# Shaping a nanobody against a DUF2442 protein

The target is a DUF2442 domain-containing protein from Coriobacteriia, and the sequence used here may be just one domain of it.

Target sequence: MEFEYVPAVVQAVAGPNKTVFAYFSDGKITQIDIKPKISRGGVFAALEDDSFFANALTVLNGTVAWDVSGHFDPSNCIDVDPYVVYEAPIAADPLVDAAA

Starting nanobody: QVQLVESGGGLVQAGDSLRLSCAASGRTFKINAMGWFRQAPGKERERVASIRWDDGDTDYADSVKGRFTISRDNAKRTLYLQMNTLKPEDTAVYYCAARISGLGTYWGQGTQVTVSS

Folding the sequences together gives this model.
């Protein structure tokens, strides 16, 4: 039985205004706004730092994540529920559209 | 676009050594960290070793500590893995990974390491 299955995130790219473009294994691209999570505080407060937001961004646990240790550690990261990322607004590929 | 190319894999006997290399190429980019991962058939991909690019801090999986050494050459944008005292359990496809500022993580195509008993 399949529960909260979504395709996995395979790439994450930093966008403007604390957004992230997530590329899913099924070809879907979404753009999730991280500002609401940052405003809520807690572990997401670290993402207010523009350098950390860009430099630590990766994919861990099949979703958008920030690698706190710098050692690709899925147990020490800030991550977003992949279901929430998948349901974010659909976006065009920022790397292709920027070139066109 | 960032490209990672692994080399140095092969077929060896238990107790032998191998050295893997991974060269990062492409347009201007900032590497934040690199690492080696491996995946054996029917198993999940696991981190083997990683290195933070700026300060050289390293971390290793328990299964390879004392046998494997990760290193990098900043000028050549090249990552290495020295694998000593190889065991059949080390048999896997080895992947290079790099975390690039603003772009997440890029992966190489993998290089096969096979250790026969």
């Amino acid at each position: 039985m399949e529960f909260e299955y979504v395709p996995a995130v395979v790439q994450a790219v930093a966008g403007p205004n604390k957004t992230v473009f997530a590329y899913f294994s099924d070809g879907k691209i979404t753009q999730i706004d991280i500002k609401p999570k940052i405003s809520r505080g807690g572990v997401f407060a670290a993402l207010e730092d523009d350098s950390f937001f860009a430099n630590a961004l990766t994919v861990l646990n099949g979703t958008v994540a920030w690698d706190v240790s710098g050692h690709f550690d899925p147990s020490n990261c800030i991550d977003v529920d992949p279901y929430v990322v998948y349901e974010a607004p659909i976006a065009a590929d920022p790397l292709v559209d920027a070139a066109a | 676009q960032v490209q990672l190319v692994e080399s140095g894999g092969g077929l060896v006997q238990a107790g032998d050594s191998l050295r893997l290399s991974c060269a990062a190429s492409g347009r201007t980019f900032k590497i934040n960290a690199m690492g080696w991962f491996r995946q054996a058939p029917g198993k999940e991909r696991e981190r083997v070793a990683s290195i933070r690019w700026d300060d050289g801090d390293t971390d290793y999986a328990d299964s390879v500590k004392g046998r494997f050494t990760i290193s990098r050459d900043n000028a050549k944008r090249t990552l290495y893995l020295q694998m000593n005292t190889l065991k059949p359990e080390d048999t896997a496809v080895y992947y290079c990974a790099a975390r690039i500022s603003g772009l997440g993580t890029y992966w190489g195509q993998g290089t096969q390491v096979t250790v026969s008993s």

The site combines target strands around A12–A14 and T58, a helical patch at A54–A56, and a loop running from S69 to F72. The nanobody meets it with its three binding loops, CDR1 to CDR3, and some framework. Both chains are numbered sequentially, without an antibody numbering scheme.

All structures and effects on binding here are computational judgments of a modelled interface, not measurements. Each step mutates the nanobody and is compared with the baseline, the best design so far.

## CDR3 and the residues facing H71 and F72

Step 1. What happens when CDR3 takes S101F and T105S together?

Result: The pair is predicted to destabilize the complex greatly. In the baseline, S101 hydrogen-bonds to target N55 and T105 to target T58. Phenylalanine has no hydroxyl to offer, while serine keeps one but lacks threonine's methyl. The variant cannot be placed reliably, and the blame cannot be divided.

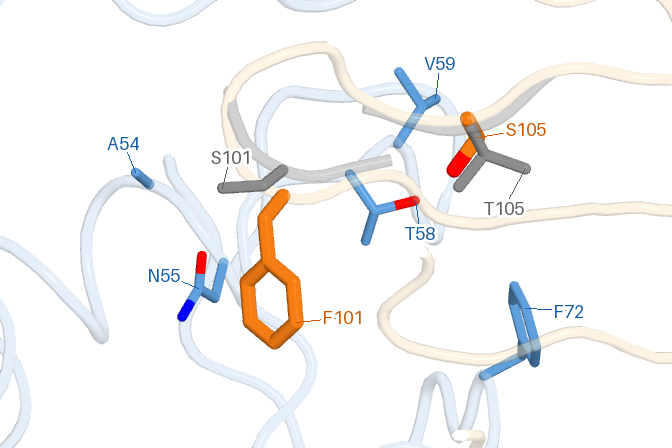
S101F and T105S laid onto the baseline pose near target N55 and T58, with old side chains gray, new ones orange and target residues blue. Here and below, any dashes link polar atoms that lie close in one sampled model; the description keeps to bonds found in a majority of the models.

Step 2. How does G35D in CDR1 fare?

Result: It is predicted to be highly damaging. G35 only grazes target F72, and aspartate would put a charge beside that aromatic ring. This may be the cost, though the variant yields no trustworthy pose to check.

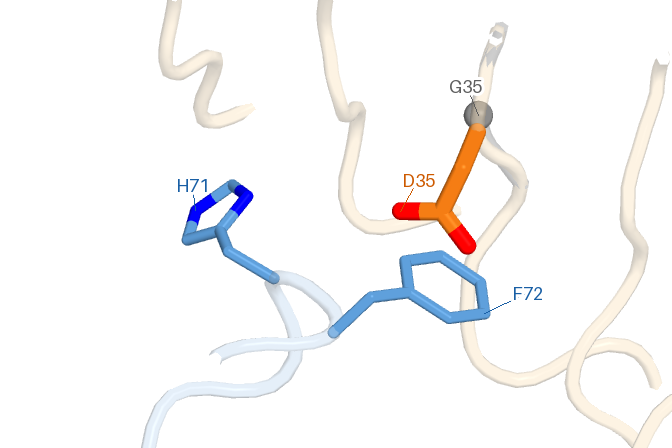
G35D laid onto the baseline pose, with target H71 and F72.

Step 3. What does R99I do in CDR3?

Result: The mutation is predicted to diminish binding. R99 forms a salt bridge with target D67, hydrogen-bonds to the N55 backbone and lies against A56, T58 and F72. Isoleucine still touches T58, D67 and F72 but cannot make the polar bonds. New contacts from binder A97, S101 and L103 apparently do not compensate.

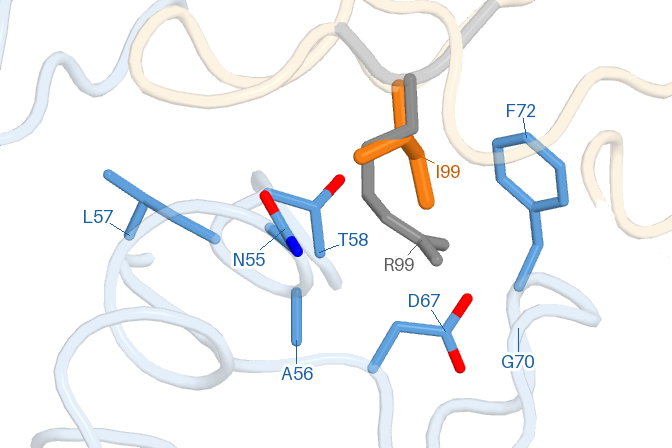
R99I with target N55, T58, D67 and F72.

Step 4. What about I51N in CDR2 with S101Y in CDR3?

Result: A large loss of binding is predicted. I51 has only slight contact with target H71, so a polar replacement may matter more to the nanobody's own packing. Tyrosine carries its hydroxyl much farther out than the serine that bonds to target N55. With no dependable pose, either could be responsible.

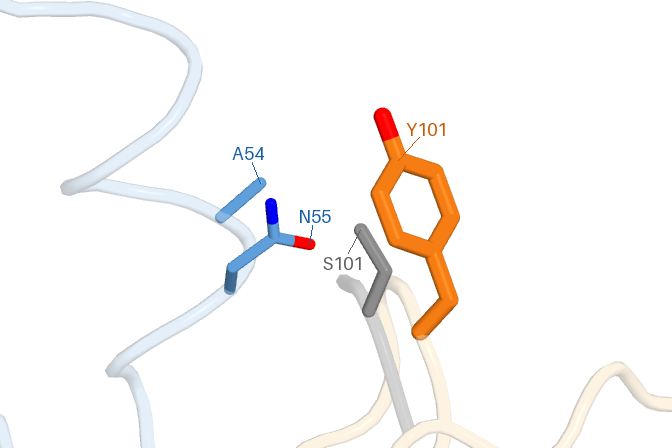
S101Y with target A54 and N55.

Step 5. How does the complex respond to S50N in CDR2?

Result: It is predicted to be strongly destabilized. S50 hydrogen-bonds to target H71 and nestles against H71 and F72. Asparagine is also polar but may be too large here, although its placement is too uncertain to show this.

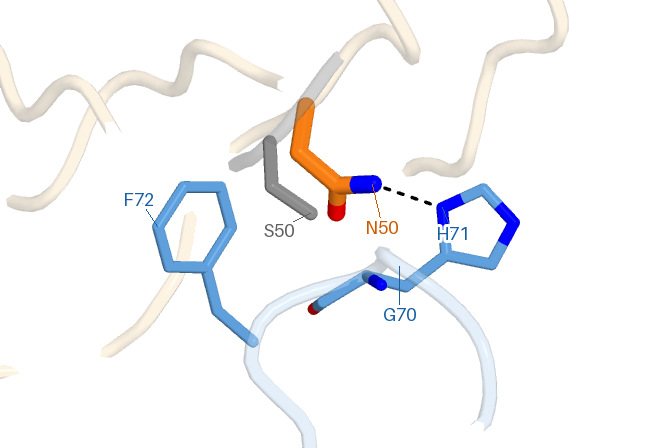
S50N with target G70, H71 and F72.

Step 6. What follows from D59Q in CDR2 and T105Y in CDR3?

Result: Together they are predicted to be very damaging. D59 rests against target H71, and glutamine removes its charge. Tyrosine replaces the compact threonine bonded to target T58 with a long ring. No convincing pose emerges, and the effects cannot be separated.

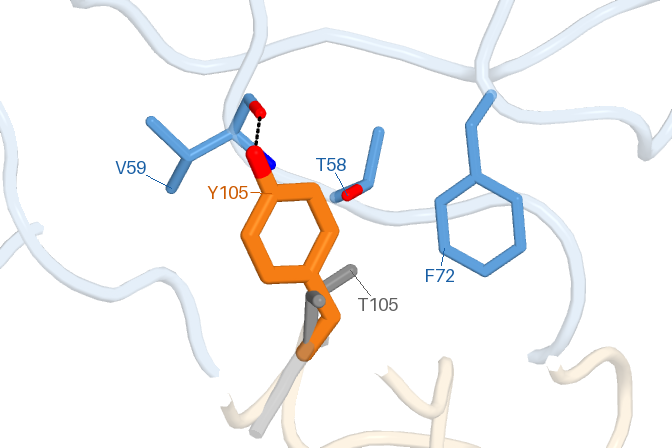
T105Y with target T58, V59 and F72.

Step 7. How does S101Y do alongside K30R in CDR1?

Result: This combination is predicted to diminish binding sharply. K30 just brushes target N55, and arginine preserves its charge. The binding mode is again unresolved. Suspicion falls on replacing S101, a hydrogen-bond partner of N55, but this pair cannot prove it.

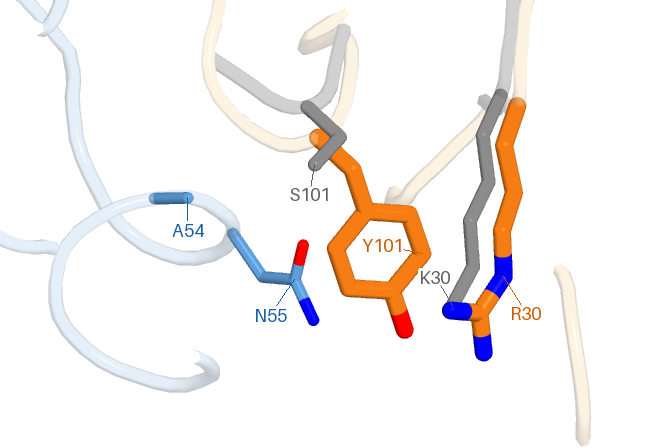
S101Y and K30R laid onto the baseline pose, with target A54 and N55.

## Around the target's S69–F72 loop and T58

Step 8. What comes of N32H in CDR1 and R52V in CDR2?

Result: The pair is predicted to stabilize the complex, and both mutations join the baseline. H32 stays against target N55 without asparagine's hydrogen bond to its backbone. V52 gives up arginine's bond to the target S69 backbone but packs against H71 as well as G70. Binder R99 trades its N55 bond for one to T58, while binder A97 settles against F72 and S101 against N55. Closer packing may outweigh the lost bonds, though neither mutation can take sole credit.

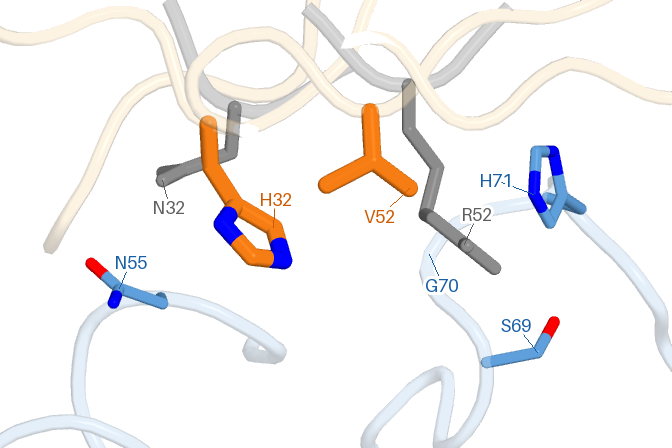
N32H and R52V with target N55, S69, G70 and H71.

Step 9. What if the new valine is changed by V52E?

Result: Binding is predicted to fall steeply. Glutamate keeps the contact with target H71 but loses G70, and binder A97 leaves F72 as R47 reaches it. A flexible, charged side chain seems to fit this loop less well than a compact nonpolar one.

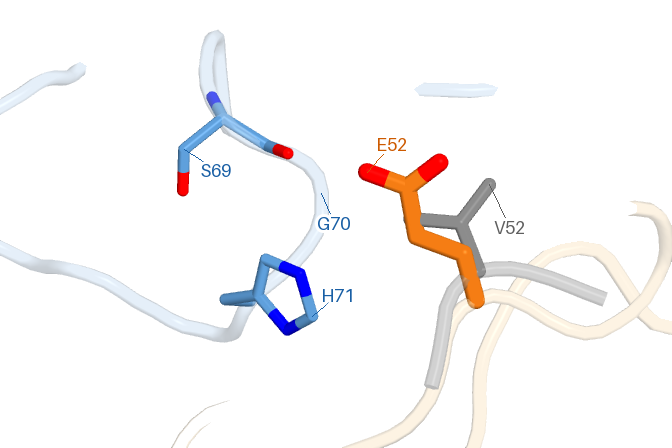
V52E with target S69, G70 and H71.

Step 10. What does T105F do on its own in CDR3?

Result: It is predicted to destabilize the complex severely. Phenylalanine cannot keep threonine's hydrogen bond to target T58, and no reliable pose is found. Lost bonding and added bulk are both plausible causes.

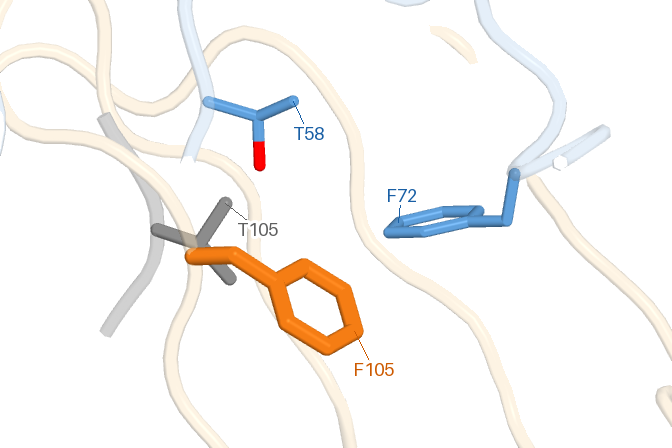
T105F with target T58 and F72.

Step 11. How do V52A in CDR2 and I100P in CDR3 fare?

Result: They are predicted to be heavily damaging. Alanine hardly reaches target G70 and H71, which valine covers. Proline loses isoleucine's faint contact with target A54, and neighboring R99 loses its hydrogen bond to T58. Thinner packing, a constrained CDR3 backbone or both could explain it.

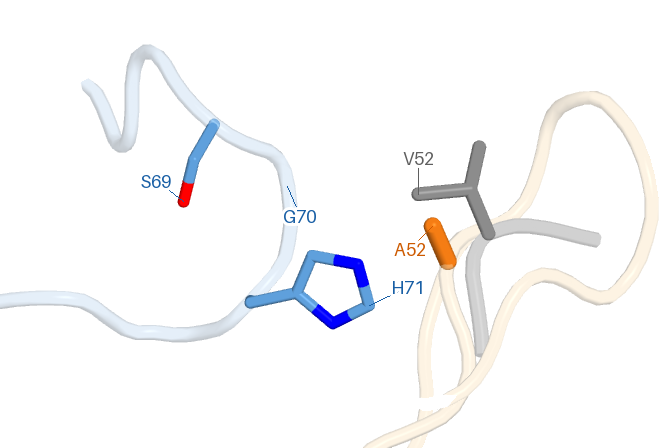
V52A with target S69, G70 and H71.

Step 12. What about G35Y in CDR1 with I51S in CDR2?

Result: The prediction is greatly diminished binding. Tyrosine packs against target F72 and hydrogen-bonds to the G70 backbone, while serine loses isoleucine's light touch on H71. The nanobody shifts, and its A33, S50 and A97 all lose their packing with F72. The new ring may displace more than it adds, though I51S could contribute.

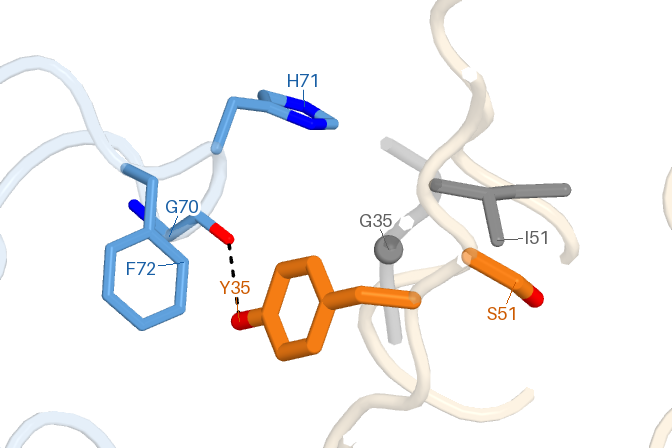
G35Y and I51S with target G70, H71 and F72.

## The CDR3 tip and CDR1

Step 13. What does S101V do by itself in CDR3?

Result: It is predicted to be very damaging. Valine lies against target A54 and N55 but cannot make serine's hydrogen bond to N55. This suggests that a small side chain with a hydroxyl matters here, consistent with the earlier aromatic variants.

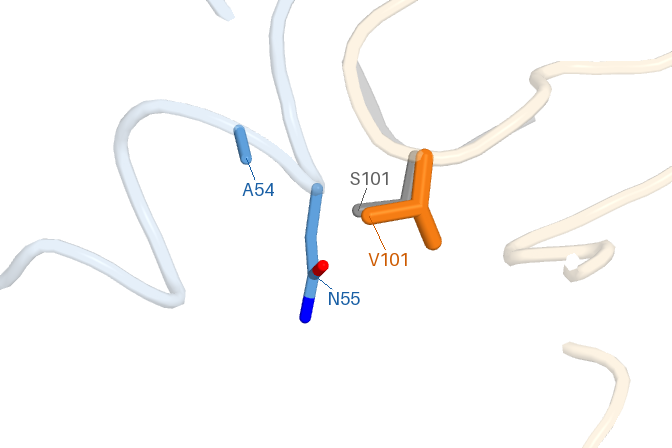
S101V with target A54 and N55.

Step 14. And L103F, farther along CDR3?

Result: It is predicted to boost binding and is carried into the baseline. Leucine packs against target V13, and phenylalanine keeps that contact while also reaching L95. The larger ring probably covers more of this nonpolar patch.

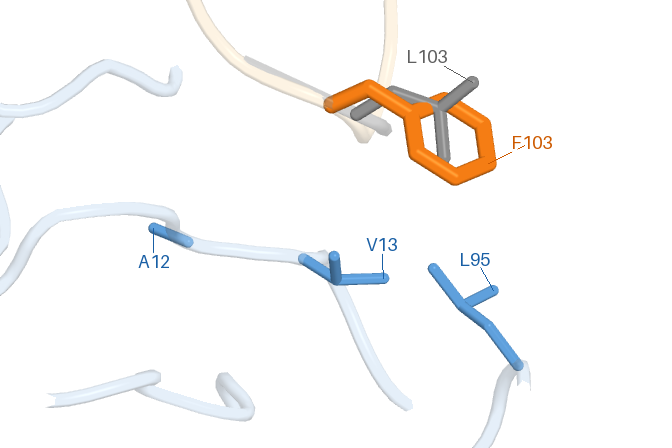
L103F with target A12, V13 and L95.

Step 15. What happens with H32G in CDR1 and G104L in CDR3?

Result: Marked destabilization is predicted. Glycine removes the side chain resting on target N55. Leucine adds bulk where G104 skims target A12, L57 and T58, possibly crowding them. The pose is unresolved, so neither explanation can be singled out.

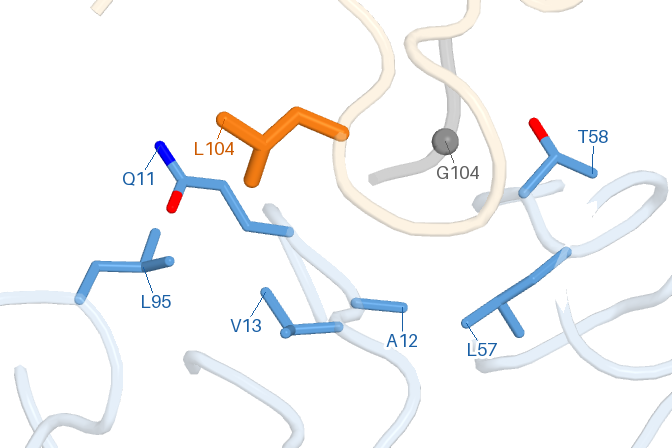
G104L with target A12, L57 and T58.

Step 16. How does K30R in CDR1 fare with G102N in CDR3?

Result: The pair is predicted to diminish binding. N102 keeps glycine's backbone hydrogen bonds to target A14 and A54 and adds packing against A14. R30 loses lysine's marginal contact with target N55, and binder S101 stops packing against that residue. These small changes do not clearly explain the outcome.

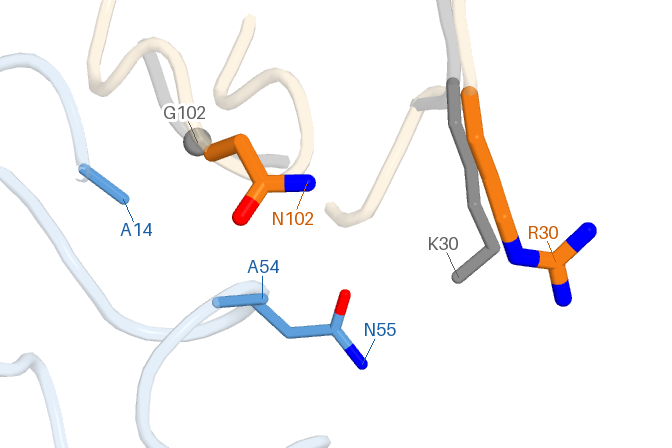
G102N and K30R with target A14, A54 and N55.

Step 17. What do G35L in CDR1 and D57N in CDR2 do?

Result: They are predicted to destabilize the complex substantially. N57 keeps aspartate's hydrogen bond to target H71, without the charge. Leucine presses against target F72, but binder A33 and S50 lose that ring and V52 loses G70. As in step 12, a side chain at position 35 may crowd out its neighbors, although D57N could share the blame.

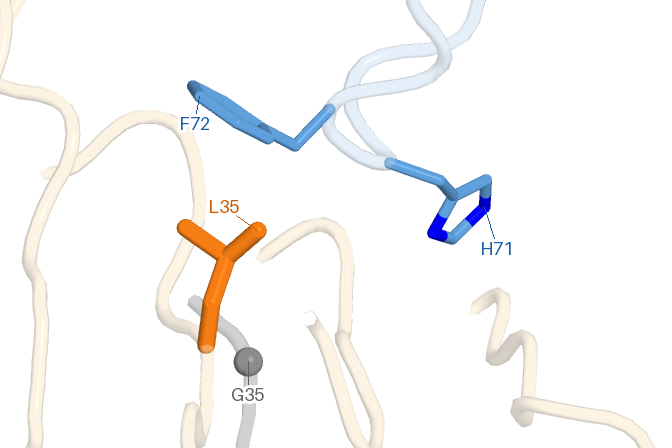
G35L with target H71 and F72.

## The whole interface

The best design carries N32H, R52V and L103F. It is predicted to bind far better than the starting nanobody, with a confidently modelled interface.

Final nanobody: QVQLVESGGGLVQAGDSLRLSCAASGRTFKIHAMGWFRQAPGKERERVASIVWDDGDTDYADSVKGRFTISRDNAKRTLYLQMNTLKPEDTAVYYCAARISGFGTYWGQGTQVTVSS

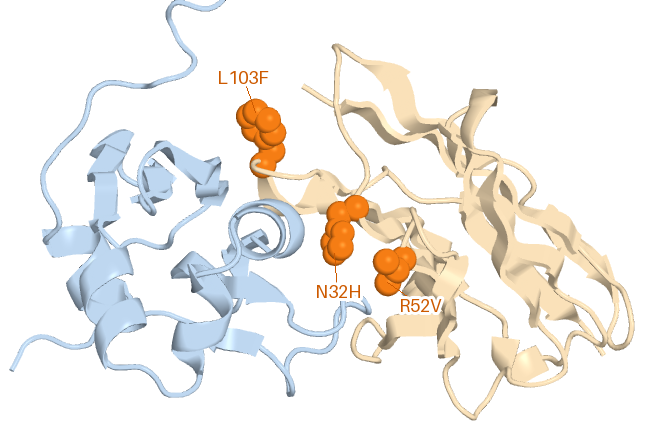
The final complex, with the target pale blue, the nanobody pale orange and the side chains that differ from the start as orange spheres.

The predictions favor a close fit around target H71 and F72. Binder A33, F37, S50 and A97 surround F72, while S50, D57 and R47 hydrogen-bond to H71, the last through its backbone. Position 35 does best as glycine and position 50 as a small serine. Compact, nonpolar V52 against target G70 and H71 is favored together with H32 against N55.

In CDR3, the predictions favor arginine at 99 for target D67, and small hydroxyl side chains, S101 and T105, for N55 and T58. The backbone of G102 bonds to target A14 and A54, and an aromatic ring at 103 spans V13 and L95.

They disfavor charge at 35, glutamate at 52, and nonpolar replacements at 99, 101 and 105. Added bulk at 35, 50 and 104 also looks risky, though some of that evidence comes from paired mutations or uncertain poses.